# Walking a minibinder across a Listeria DUF1642 domain

The target is a DUF1642 domain-containing protein from Listeria, and the binder is an 80-residue minibinder.

Target sequence: MRVYHTETQEDFNALMEELEREGCKWSIGHKPTEGTYCWRRYGTEMVVYVKNKDLTIGHIGDVQGALLIEKYTKEPLYYVQFVDNNKGYLNVRSDGSKSLNNSVQNDIFKTQFTEAEIKEMDERYWQFAVLVDEVAE

Starting binder sequence: MRRLAREVRRLVRRLKRLARESRDPEERAFLIDTAILLVAAYRNGFKVPLRNRAKNPEARRVVREVIRALRAIKRYYAAQ

A model of the two together, with the target as the first chain:
């Protein structure tokens, strides 16, 4: 059995997306992402229990001392901006082809990446990484 | 506790149906949440302060039944 704790609504939403990719469901049969509003009621007092892909909720203070509480944090996303203008952003298509353009991400062009994704493409790209949350576009 | 289990299952089914039928996204989310929390209370003793936010009259009635079930669950765990 795994136990997760989150510190923000954004972290909780990201945890639900990850658990959904793992094939987990709430005990009532719903997808994890269909229950993201639970965070609003309990915030940092709640934990998520995962057992055999079955999800339920508990209070952090009630977790048995033998269980490790895993802190889950939404992985930050970055643009890769090679040129300091609105067309200097790395765009990657599903076939792996790369181009420079605006920062708009859609079904065709990926512009937002994790640290690991950037370094996997080329470690030298990391020096051009800019947090998505710090760019107003 | 077996009677509580049957009541929880019945209420969950009703909450899920009402959520599927609701045209209000906020009401739908509230009903799904309520079902998730009812199961958490039953299985884990999770204390659930709940305020009835349902708009649909049938949904409001079902949520009142859920509140009564939550009180019964709370009493069960307090007697442990």
């Amino acid at each position: 059995m795994r136990v997760y704790h989150t510190e923000t609504q954004e972290d909780f939403n990201a945890l639900m997306e990850e658990l959904e990719r793992e094939g987990c469901k709430w005990s009532i049969g719903h997808k994890p992402t269909e229950g993201t509003y639970c965070w609003r009621r309990y915030g940092t007092e709640m934990v998520v229990y995962v057992k055999n892909k079955d999800l339920t909720i508990g209070h952090i203070g009630d977790v048995q001392g033998a269980l490790l509480i895993e802190k889950y944090t939404k992985e930050p996303l970055y643009y890769v901006q090679f040129v300091d203008n609105n067309k200097g952003y790395l765009n990657v298509r599903s076939d792996g082809s790369k181009s420079l353009n605006n920062s708009v991400q859609n079904d065709i062009f990926k512009t937002q990446f994790t640290e690991a994704e950037i370094k996997e493409m080329d470690e030298r790209y990391w020096q051009f990484a800019v947090l998505v949350d710090e760019v107003a576009e | 506790m077996r009677r509580l289990a049957r009541e929880v299952r019945r209420l969950v089914r009703r909450l899920k149906r009402l959520a599927r039928e609701s045209r209000d996204p906020e009401e739908r989310a509230f009903l799904i949440d309520t079902a998730i929390l009812l199961v958490a209370a039953y299985r884990n003793g999770f204390k659930v302060p709940l305020r009835n936010r349902a708009k649909n009259p049938e949904a409001r009635r079902v949520v009142r039944e859920v509140i009564r079930a939550l009180r019964a669950i709370k009493r069960y765990y307090a007697a442990q």

The structures and binding outcomes described here are all computed estimates, and only experiments could confirm them.

1. The first swap is Phe46Met, in the loop that follows the binder's helix 2. It scores far below the starting design, which stays the current lead. In the lead, the aromatic ring of Phe46 lies against the target's Tyr42, Ile57, Gly58 and His59. With Met46 the model no longer settles on a trustworthy arrangement, so there are no new contacts to read. Methionine is also hydrophobic, so lost greasiness alone is a poor explanation, and the contacts leave the size of the drop unexplained.

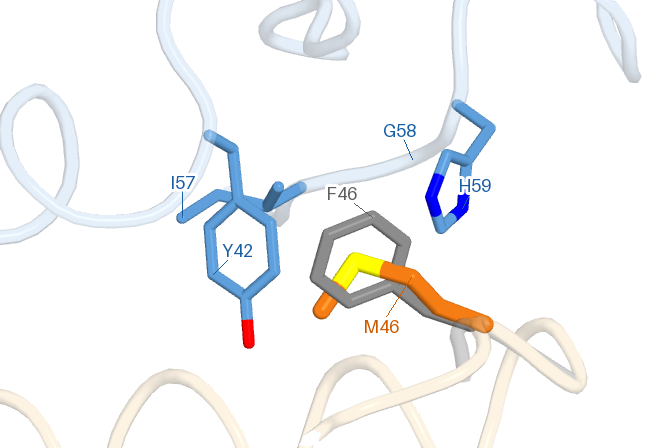
Phe46Met, with the old side chain in gray, the new one in orange and the target's Tyr42, Ile57, Gly58 and His59 in blue; the variant is laid onto the earlier design's pose. Only one of the repeated predictions is pictured each time, with dashes for its possible hydrogen bonds; a bond that most other predictions lack is treated as absent in the text.

2. Next comes Ala40Gly, on helix 2. It scores far above the starting design and becomes the current lead, so Gly40 is carried forward. Ala40 had rested its small methyl group on the target's Ile57, and Gly40 hardly meets that residue. Elsewhere, the binder's Glu26 now forms a salt bridge with the target's Arg40. That pairing of opposite charges may contribute to the gain, but the contacts only partly account for so large a change.

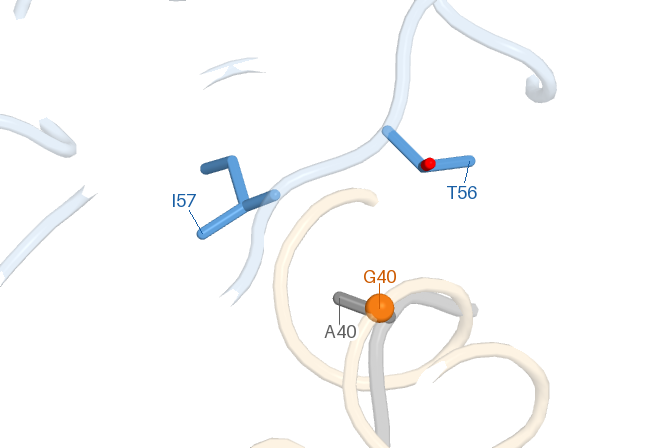
Ala40Gly, shown with the target's Thr56 and Ile57.

3. This round combines Ile32Gly + Arg43Asn + Asn44Tyr, all on helix 2. The trio scores far below the current lead, which does not change. In the lead, Ile32 covers the target's His30, Arg43 pairs with Asp54 and lies against Thr56, and Asn44 touches Tyr49 while hydrogen-bonding to Thr56 and to the backbone of Ile57. None of the replacements has a reliably predicted position. The trio removes a hydrophobic side chain and a positive charge at once, which probably hurts, but the round cannot say which swap matters most.

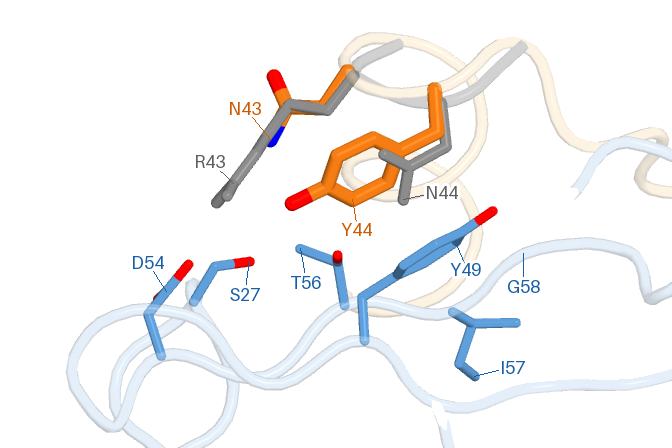
Arg43Asn and Asn44Tyr, with the target's Ser27, Tyr49, Asp54, Thr56, Ile57 and Gly58; the variant is laid onto the earlier design's pose.

4. Ile36Tyr + Arg43Lys on helix 2 are joined by Phe46Met in the loop. Together they score far below the current lead, and none is kept. Ile36 sits among the target's Trp26, Ile28, Cys38 and Ile57. Tyr36 loses Ile57, though it reaches Gly35 and hydrogen-bonds to His30. Lys43 still pairs with Asp54, and Met46 touches the same four residues as Phe46 did. Around them, Lys16 leaves His30, Glu26 loses its salt bridge with Arg40, and Asp33 loses its hydrogen bond to the backbone of Cys38. The bulkier, more polar Tyr36 may disturb a greasy pocket, but the three effects cannot be separated.

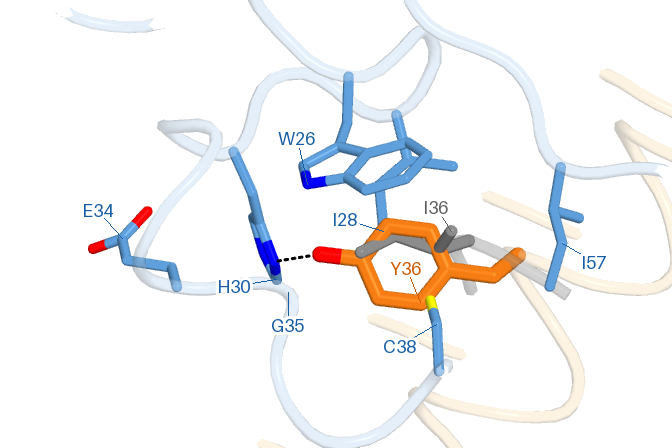
Ile36Tyr beside the target's Trp26, Ile28, His30, Glu34, Gly35, Cys38 and Ile57.

5. Phe46Met returns by itself, this time on the lead that carries Gly40. It again scores far below, so Phe46 stays. As before, Phe46 has well-defined contacts with the target's Tyr42, Ile57, Gly58 and His59, while the Met46 version gives no dependable pose. Changing the background at position 40 has not made this swap acceptable, and the contacts still do not say why.

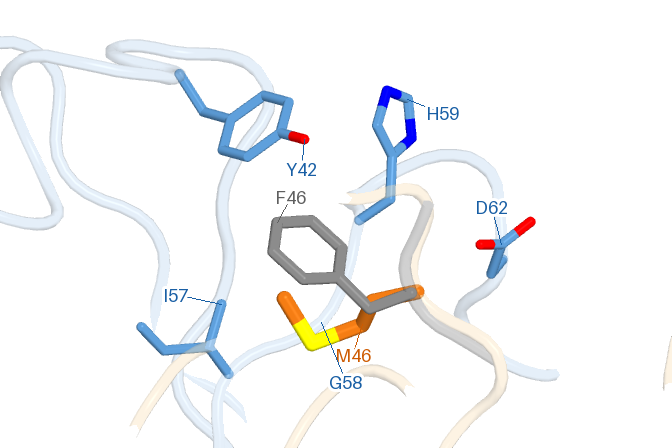
Phe46Met on the Gly40 background, with the target's Tyr42, Ile57, Gly58, His59 and Asp62; the variant is laid onto the earlier design's pose.

6. Here the swaps are Ile36Glu + Val39Ile on helix 2 and Phe46Glu in the loop. The set scores far below the current lead, which stands. Ile36 and Phe46 both cover hydrophobic parts of the target, whereas Val39 only grazes Ser27, Ile28 and Thr56. No replacement is placed with confidence. Two negative charges put where greasy side chains had been are a likely cause, though the round does not divide the blame.

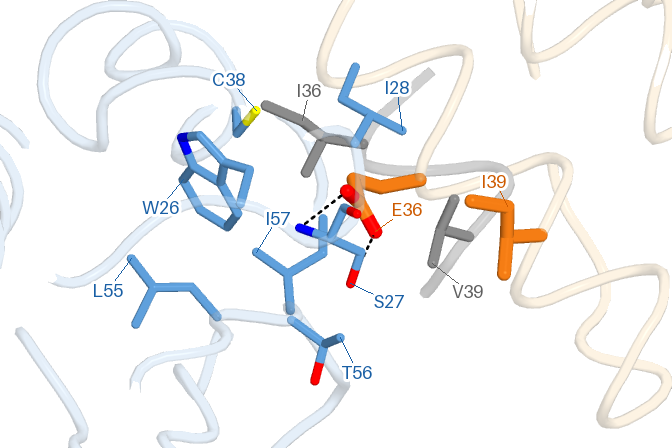
Ile36Glu and Val39Ile, with the target's Trp26, Ser27, Ile28, Cys38, Leu55, Thr56 and Ile57.

7. Asn44Lys is a single swap near the end of helix 2. It scores below the current lead, and Asn44 is retained. Lys44 still touches the target's Tyr49 but gives up both of Asn44's hydrogen bonds, to Thr56 and to the backbone of Ile57. The binder's Arg43 picks up a hydrogen bond to Thr56, while Asp33 loses its contact with Tyr37. The likeliest reason for the drop is that the neighbor's new bond only partly replaces what Asn44 supplied.

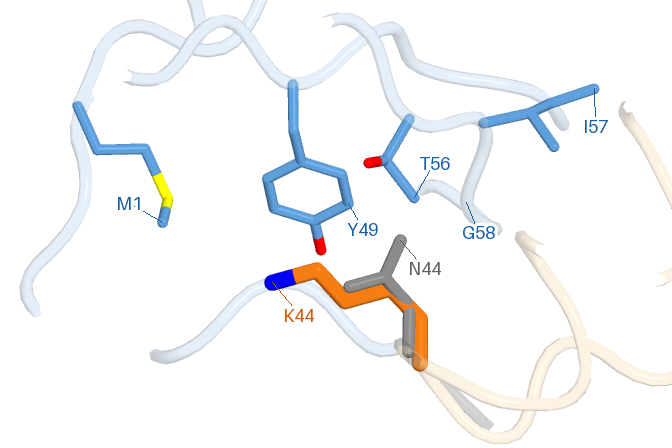
Asn44Lys near the target's Met1, Tyr49, Thr56, Ile57 and Gly58.

8. Lys16Leu on helix 1 is combined with Ala35Val + Asn44Trp on helix 2. The result scores far below the current lead, so all three are dropped. Lys16 hydrogen-bonds to the backbone of the target's Ile28 and also touches His30, Ala35 sits on Ile28, and Asn44 makes the polar contacts described above. None of the new side chains has a settled position. Leucine and tryptophan cannot copy the hydrogen bonding of lysine and asparagine, which may be part of the problem.

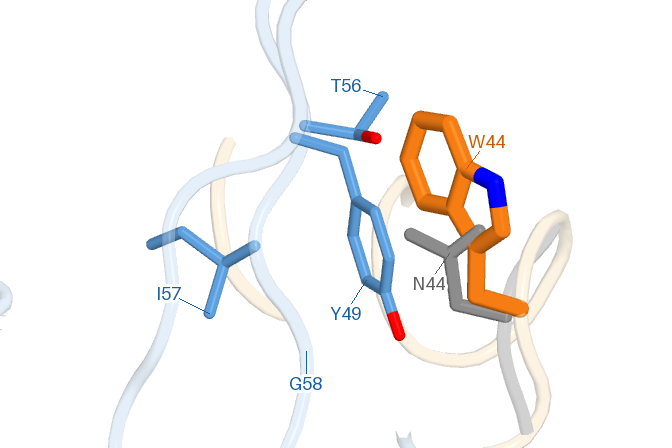
Asn44Trp, with the target's Tyr49, Thr56, Ile57 and Gly58; the variant is laid onto the earlier design's pose.

9. Ala29Glu places an acidic residue on helix 2. Alone, it scores below the current lead, and Ala29 stays. Glu29 still rests on the target's Tyr37 but makes no recorded bond of its own. Meanwhile Glu26 loses its salt bridge with Arg40, and the binder's Arg53 comes close to the target's Arg41. Losing an attraction while bringing two positive charges together plausibly explains the lower score.

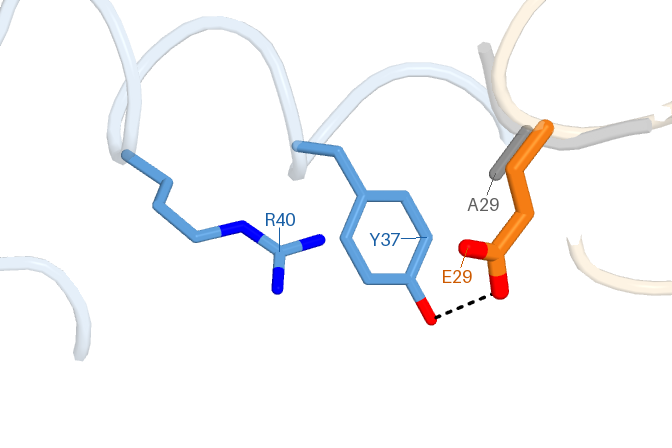
Ala29Glu, with the target's Tyr37 and Arg40.

10. Gly40Phe puts a large ring where the lead has no side chain. It scores below the current lead, and Gly40 remains. Gly40 barely meets the target's Ile57. Phe40 touches Met1, Ser27, Tyr49, Lys51, Asp54, Leu55 and Thr56, and its backbone hydrogen-bonds to Ser27, but the binder takes up a different pose. The ring's bulk probably forces that move, and the added contacts do not compensate for it.

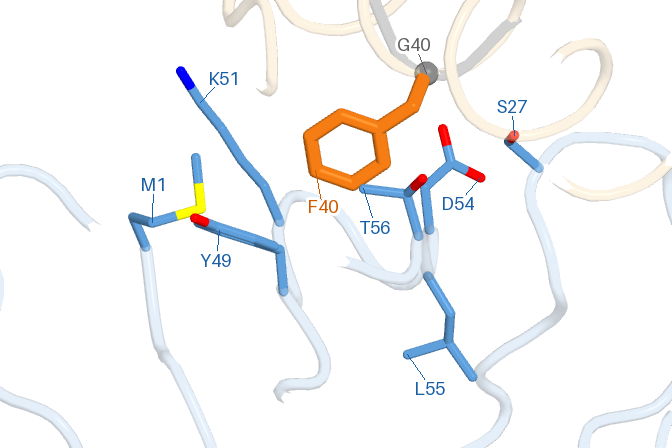
Gly40Phe among the target's Met1, Ser27, Tyr49, Lys51, Asp54, Leu55 and Thr56, with the old binder laid onto the new pose.

11. Lys16Tyr on helix 1, Val39Tyr on helix 2 and Phe46Glu in the loop are tried together. They score far below the current lead, which is unchanged. The swaps replace Lys16's bond to the backbone of the target's Ile28, Val39's light touch, and Phe46's hydrophobic cover over Tyr42 and Ile57. The model offers no reliable placement for any of the three newcomers. A charge at position 46 is a reasonable suspect, but this set does not isolate it.

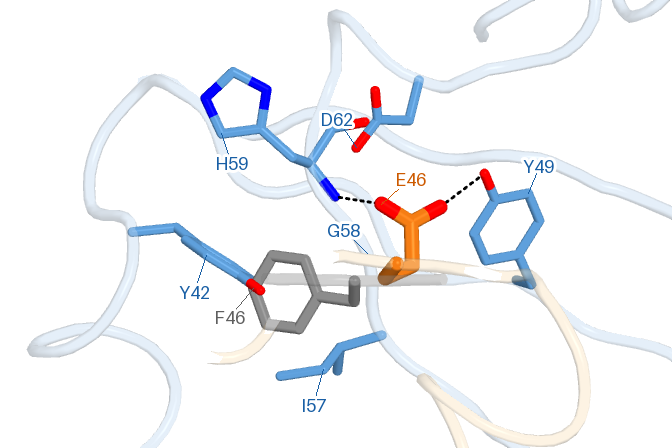
Phe46Glu, with the target's Tyr42, Tyr49, Ile57, Gly58, His59 and Asp62.

12. Ala29Met tests a longer, greasy side chain at position 29. It scores far below the current lead, and Ala29 stays. Ala29 had touched the target's Tyr37, but Met29 finds no lasting partner and the binder shifts. Lys16 then loses His30, Glu26 loses its salt bridge with Arg40, and Asp33 leaves Tyr37. The extra size probably fits poorly here, costing contacts well beyond the swapped residue.

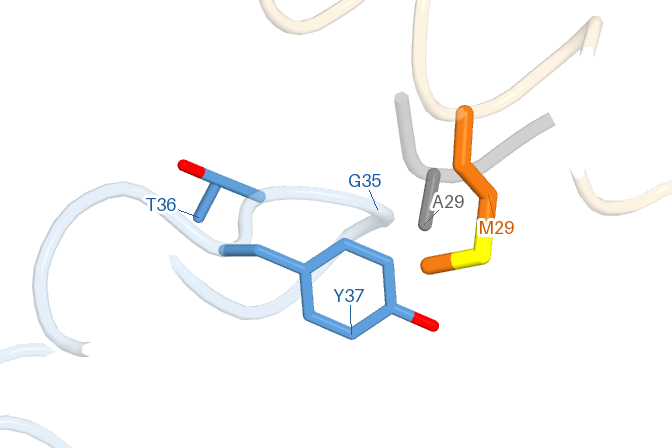
Ala29Met, with the target's Gly35, Thr36 and Tyr37.

13. Phe46Glu now stands alone. It scores far below the current lead, so Phe46 is kept. The ring's contacts with the target's Tyr42, Ile57, Gly58 and His59 give way to a side chain with no trustworthy position. This round isolates the swap: a negative charge is predicted to be damaging here without any help from other changes, most likely because it is a poor match for a largely hydrophobic patch.

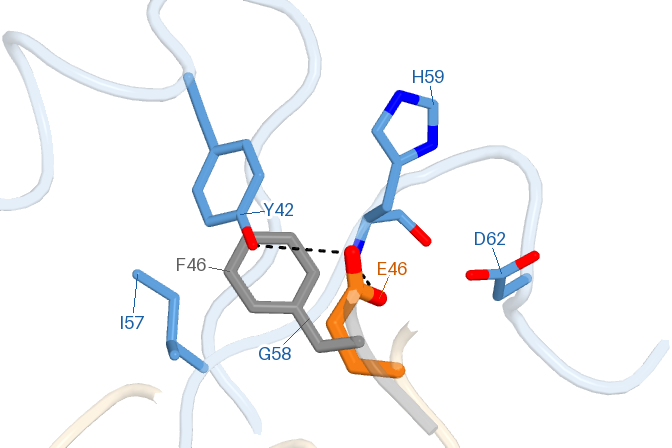
Phe46Glu as a single swap, with the target's Tyr42, Ile57, Gly58, His59 and Asp62.

14. Ile32Thr trims and polarizes a helix 2 side chain. It scores below the current lead, and Ile32 remains. Thr32 still touches the target's His30, and the backbone of the binder's Pro49 gains a hydrogen bond to Tyr42, but Glu26 loses its salt bridge with Arg40. Threonine offers less hydrophobic surface than isoleucine, which may add to the cost of the lost charge pair.

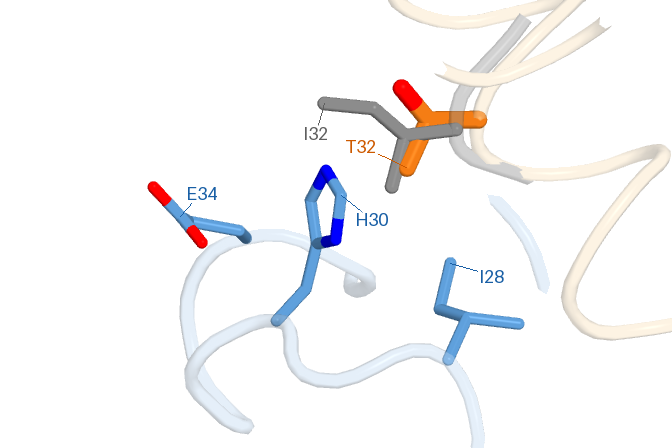
Ile32Thr, with the target's Ile28, His30 and Glu34.

15. Lys16Leu on helix 1, Glu26Ile on helix 2 and Leu50Met in the loop form the next set. It scores far below the current lead, and all three are discarded. Leu16 still covers the target's Ile28 and His30 but cannot make lysine's hydrogen bond to the Ile28 backbone. Ile26 cannot pair with Arg40, and Met50 loses Leu50's faint touch on Arg41. Asp33 also loses its bond to the backbone of Cys38, while Pro49's backbone gains one to Tyr42. Lost polar and charged partners are the likely theme, with no single culprit identified.

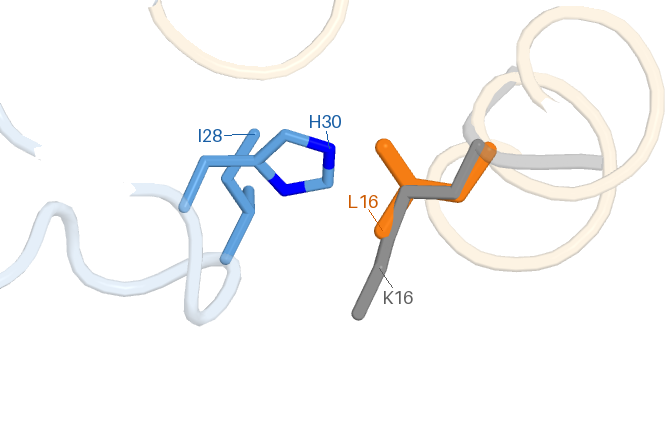
Lys16Leu, with the target's Ile28 and His30.

16. Glu26Asp + Leu37Val on helix 2 are paired with Phe46Tyr in the loop. The trio scores below the current lead, which holds. Asp26, one carbon shorter than glutamate, no longer meets the target's Arg40. Val37 keeps Tyr42 but loses Arg41 and Ile57. Tyr46 retains all of Phe46's contacts and adds the target's Met46. The shorter side chains at 26 and 37 may therefore cost more than Tyr46 gains, though the swaps are not tested separately.

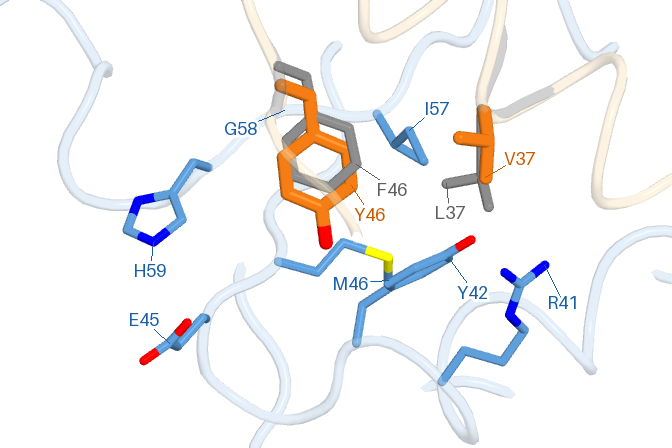
Leu37Val and Phe46Tyr, with the target's Arg41, Tyr42, Glu45, Met46, Ile57, Gly58 and His59.

17. Ala29Glu + Asp33Gly on helix 2 are combined with Phe46Met in the loop. Together they score above the current lead, and all three are carried forward. Glu29 touches the target's Tyr37, hydrogen-bonds to Thr36 and forms a salt bridge with Arg40, taking over from Glu26, which loses its own. Gly33 gives up Asp33's salt bridge with Arg41 and its bond to the Cys38 backbone. Met46 covers the same four residues as Phe46, Leu37 gains Tyr37, and Pro49's backbone bonds to Arg41. Glu29's new charge pair may help, but the gain belongs to the combination.

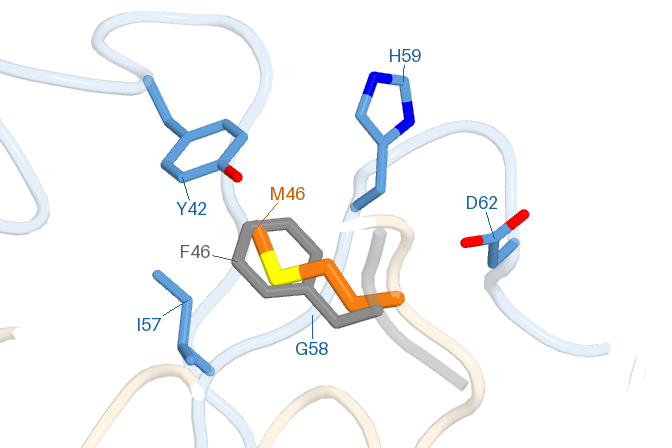
Phe46Met within the three-swap variant, with the target's Tyr42, Ile57, Gly58, His59 and Asp62.

The design from round 17 is the overall best. It differs from the start by Ala29Glu, Asp33Gly, Ala40Gly and Phe46Met, and it scores far above it.

Final binder sequence: MRRLAREVRRLVRRLKRLARESRDPEEREFLIGTAILLVGAYRNGMKVPLRNRAKNPEARRVVREVIRALRAIKRYYAAQ

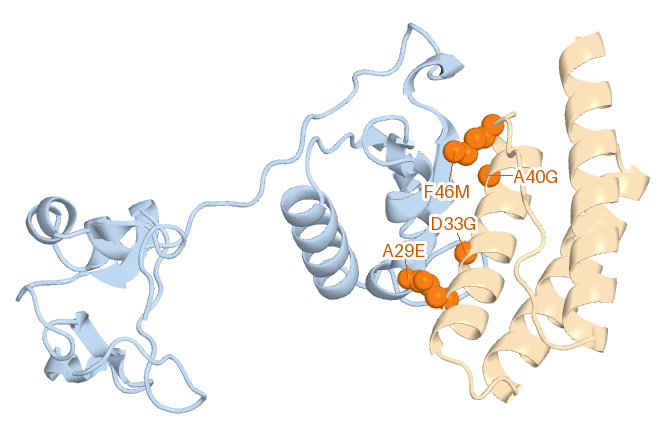
The whole final complex, with the target in pale blue, the binder in pale orange and the side chains that differ from the start as orange spheres.

What does this target want from a binder? The predictions favor a hydrophobic center on helix 2. Ile36 fills the space among the target's Trp26, Ile28, Cys38 and Ile57, flanked by Ile32 on His30 and Leu37 near Tyr42. Thr32 alone lowers the score; tyrosine or glutamate at 36 and valine at 37 appear only in losing combinations, so their individual costs remain uncertain.

Around that center, polar side chains have specific jobs. Lys16 reaches the Ile28 backbone, Arg43 pairs with Asp54, and Asn44 bonds to Thr56 and the Ile57 backbone. Replacing Asn44 with lysine alone is unfavorable, while the evidence at 16 and 43 comes only from combinations.

Position 40 favors glycine over both alanine and phenylalanine. Position 46 needs an uncharged side chain that can cover Tyr42 and Ile57: glutamate fails alone, and methionine fails alone but succeeds alongside Glu29 and Gly33. Position 29 is similarly dependent on context, since glutamate loses alone and wins in that same company, while methionine loses alone. Gly33 is tested only there, so its own value is unknown. The broader advice is to avoid charge in the greasy patch and bulk at position 40, and to retest a failed swap when its surroundings change.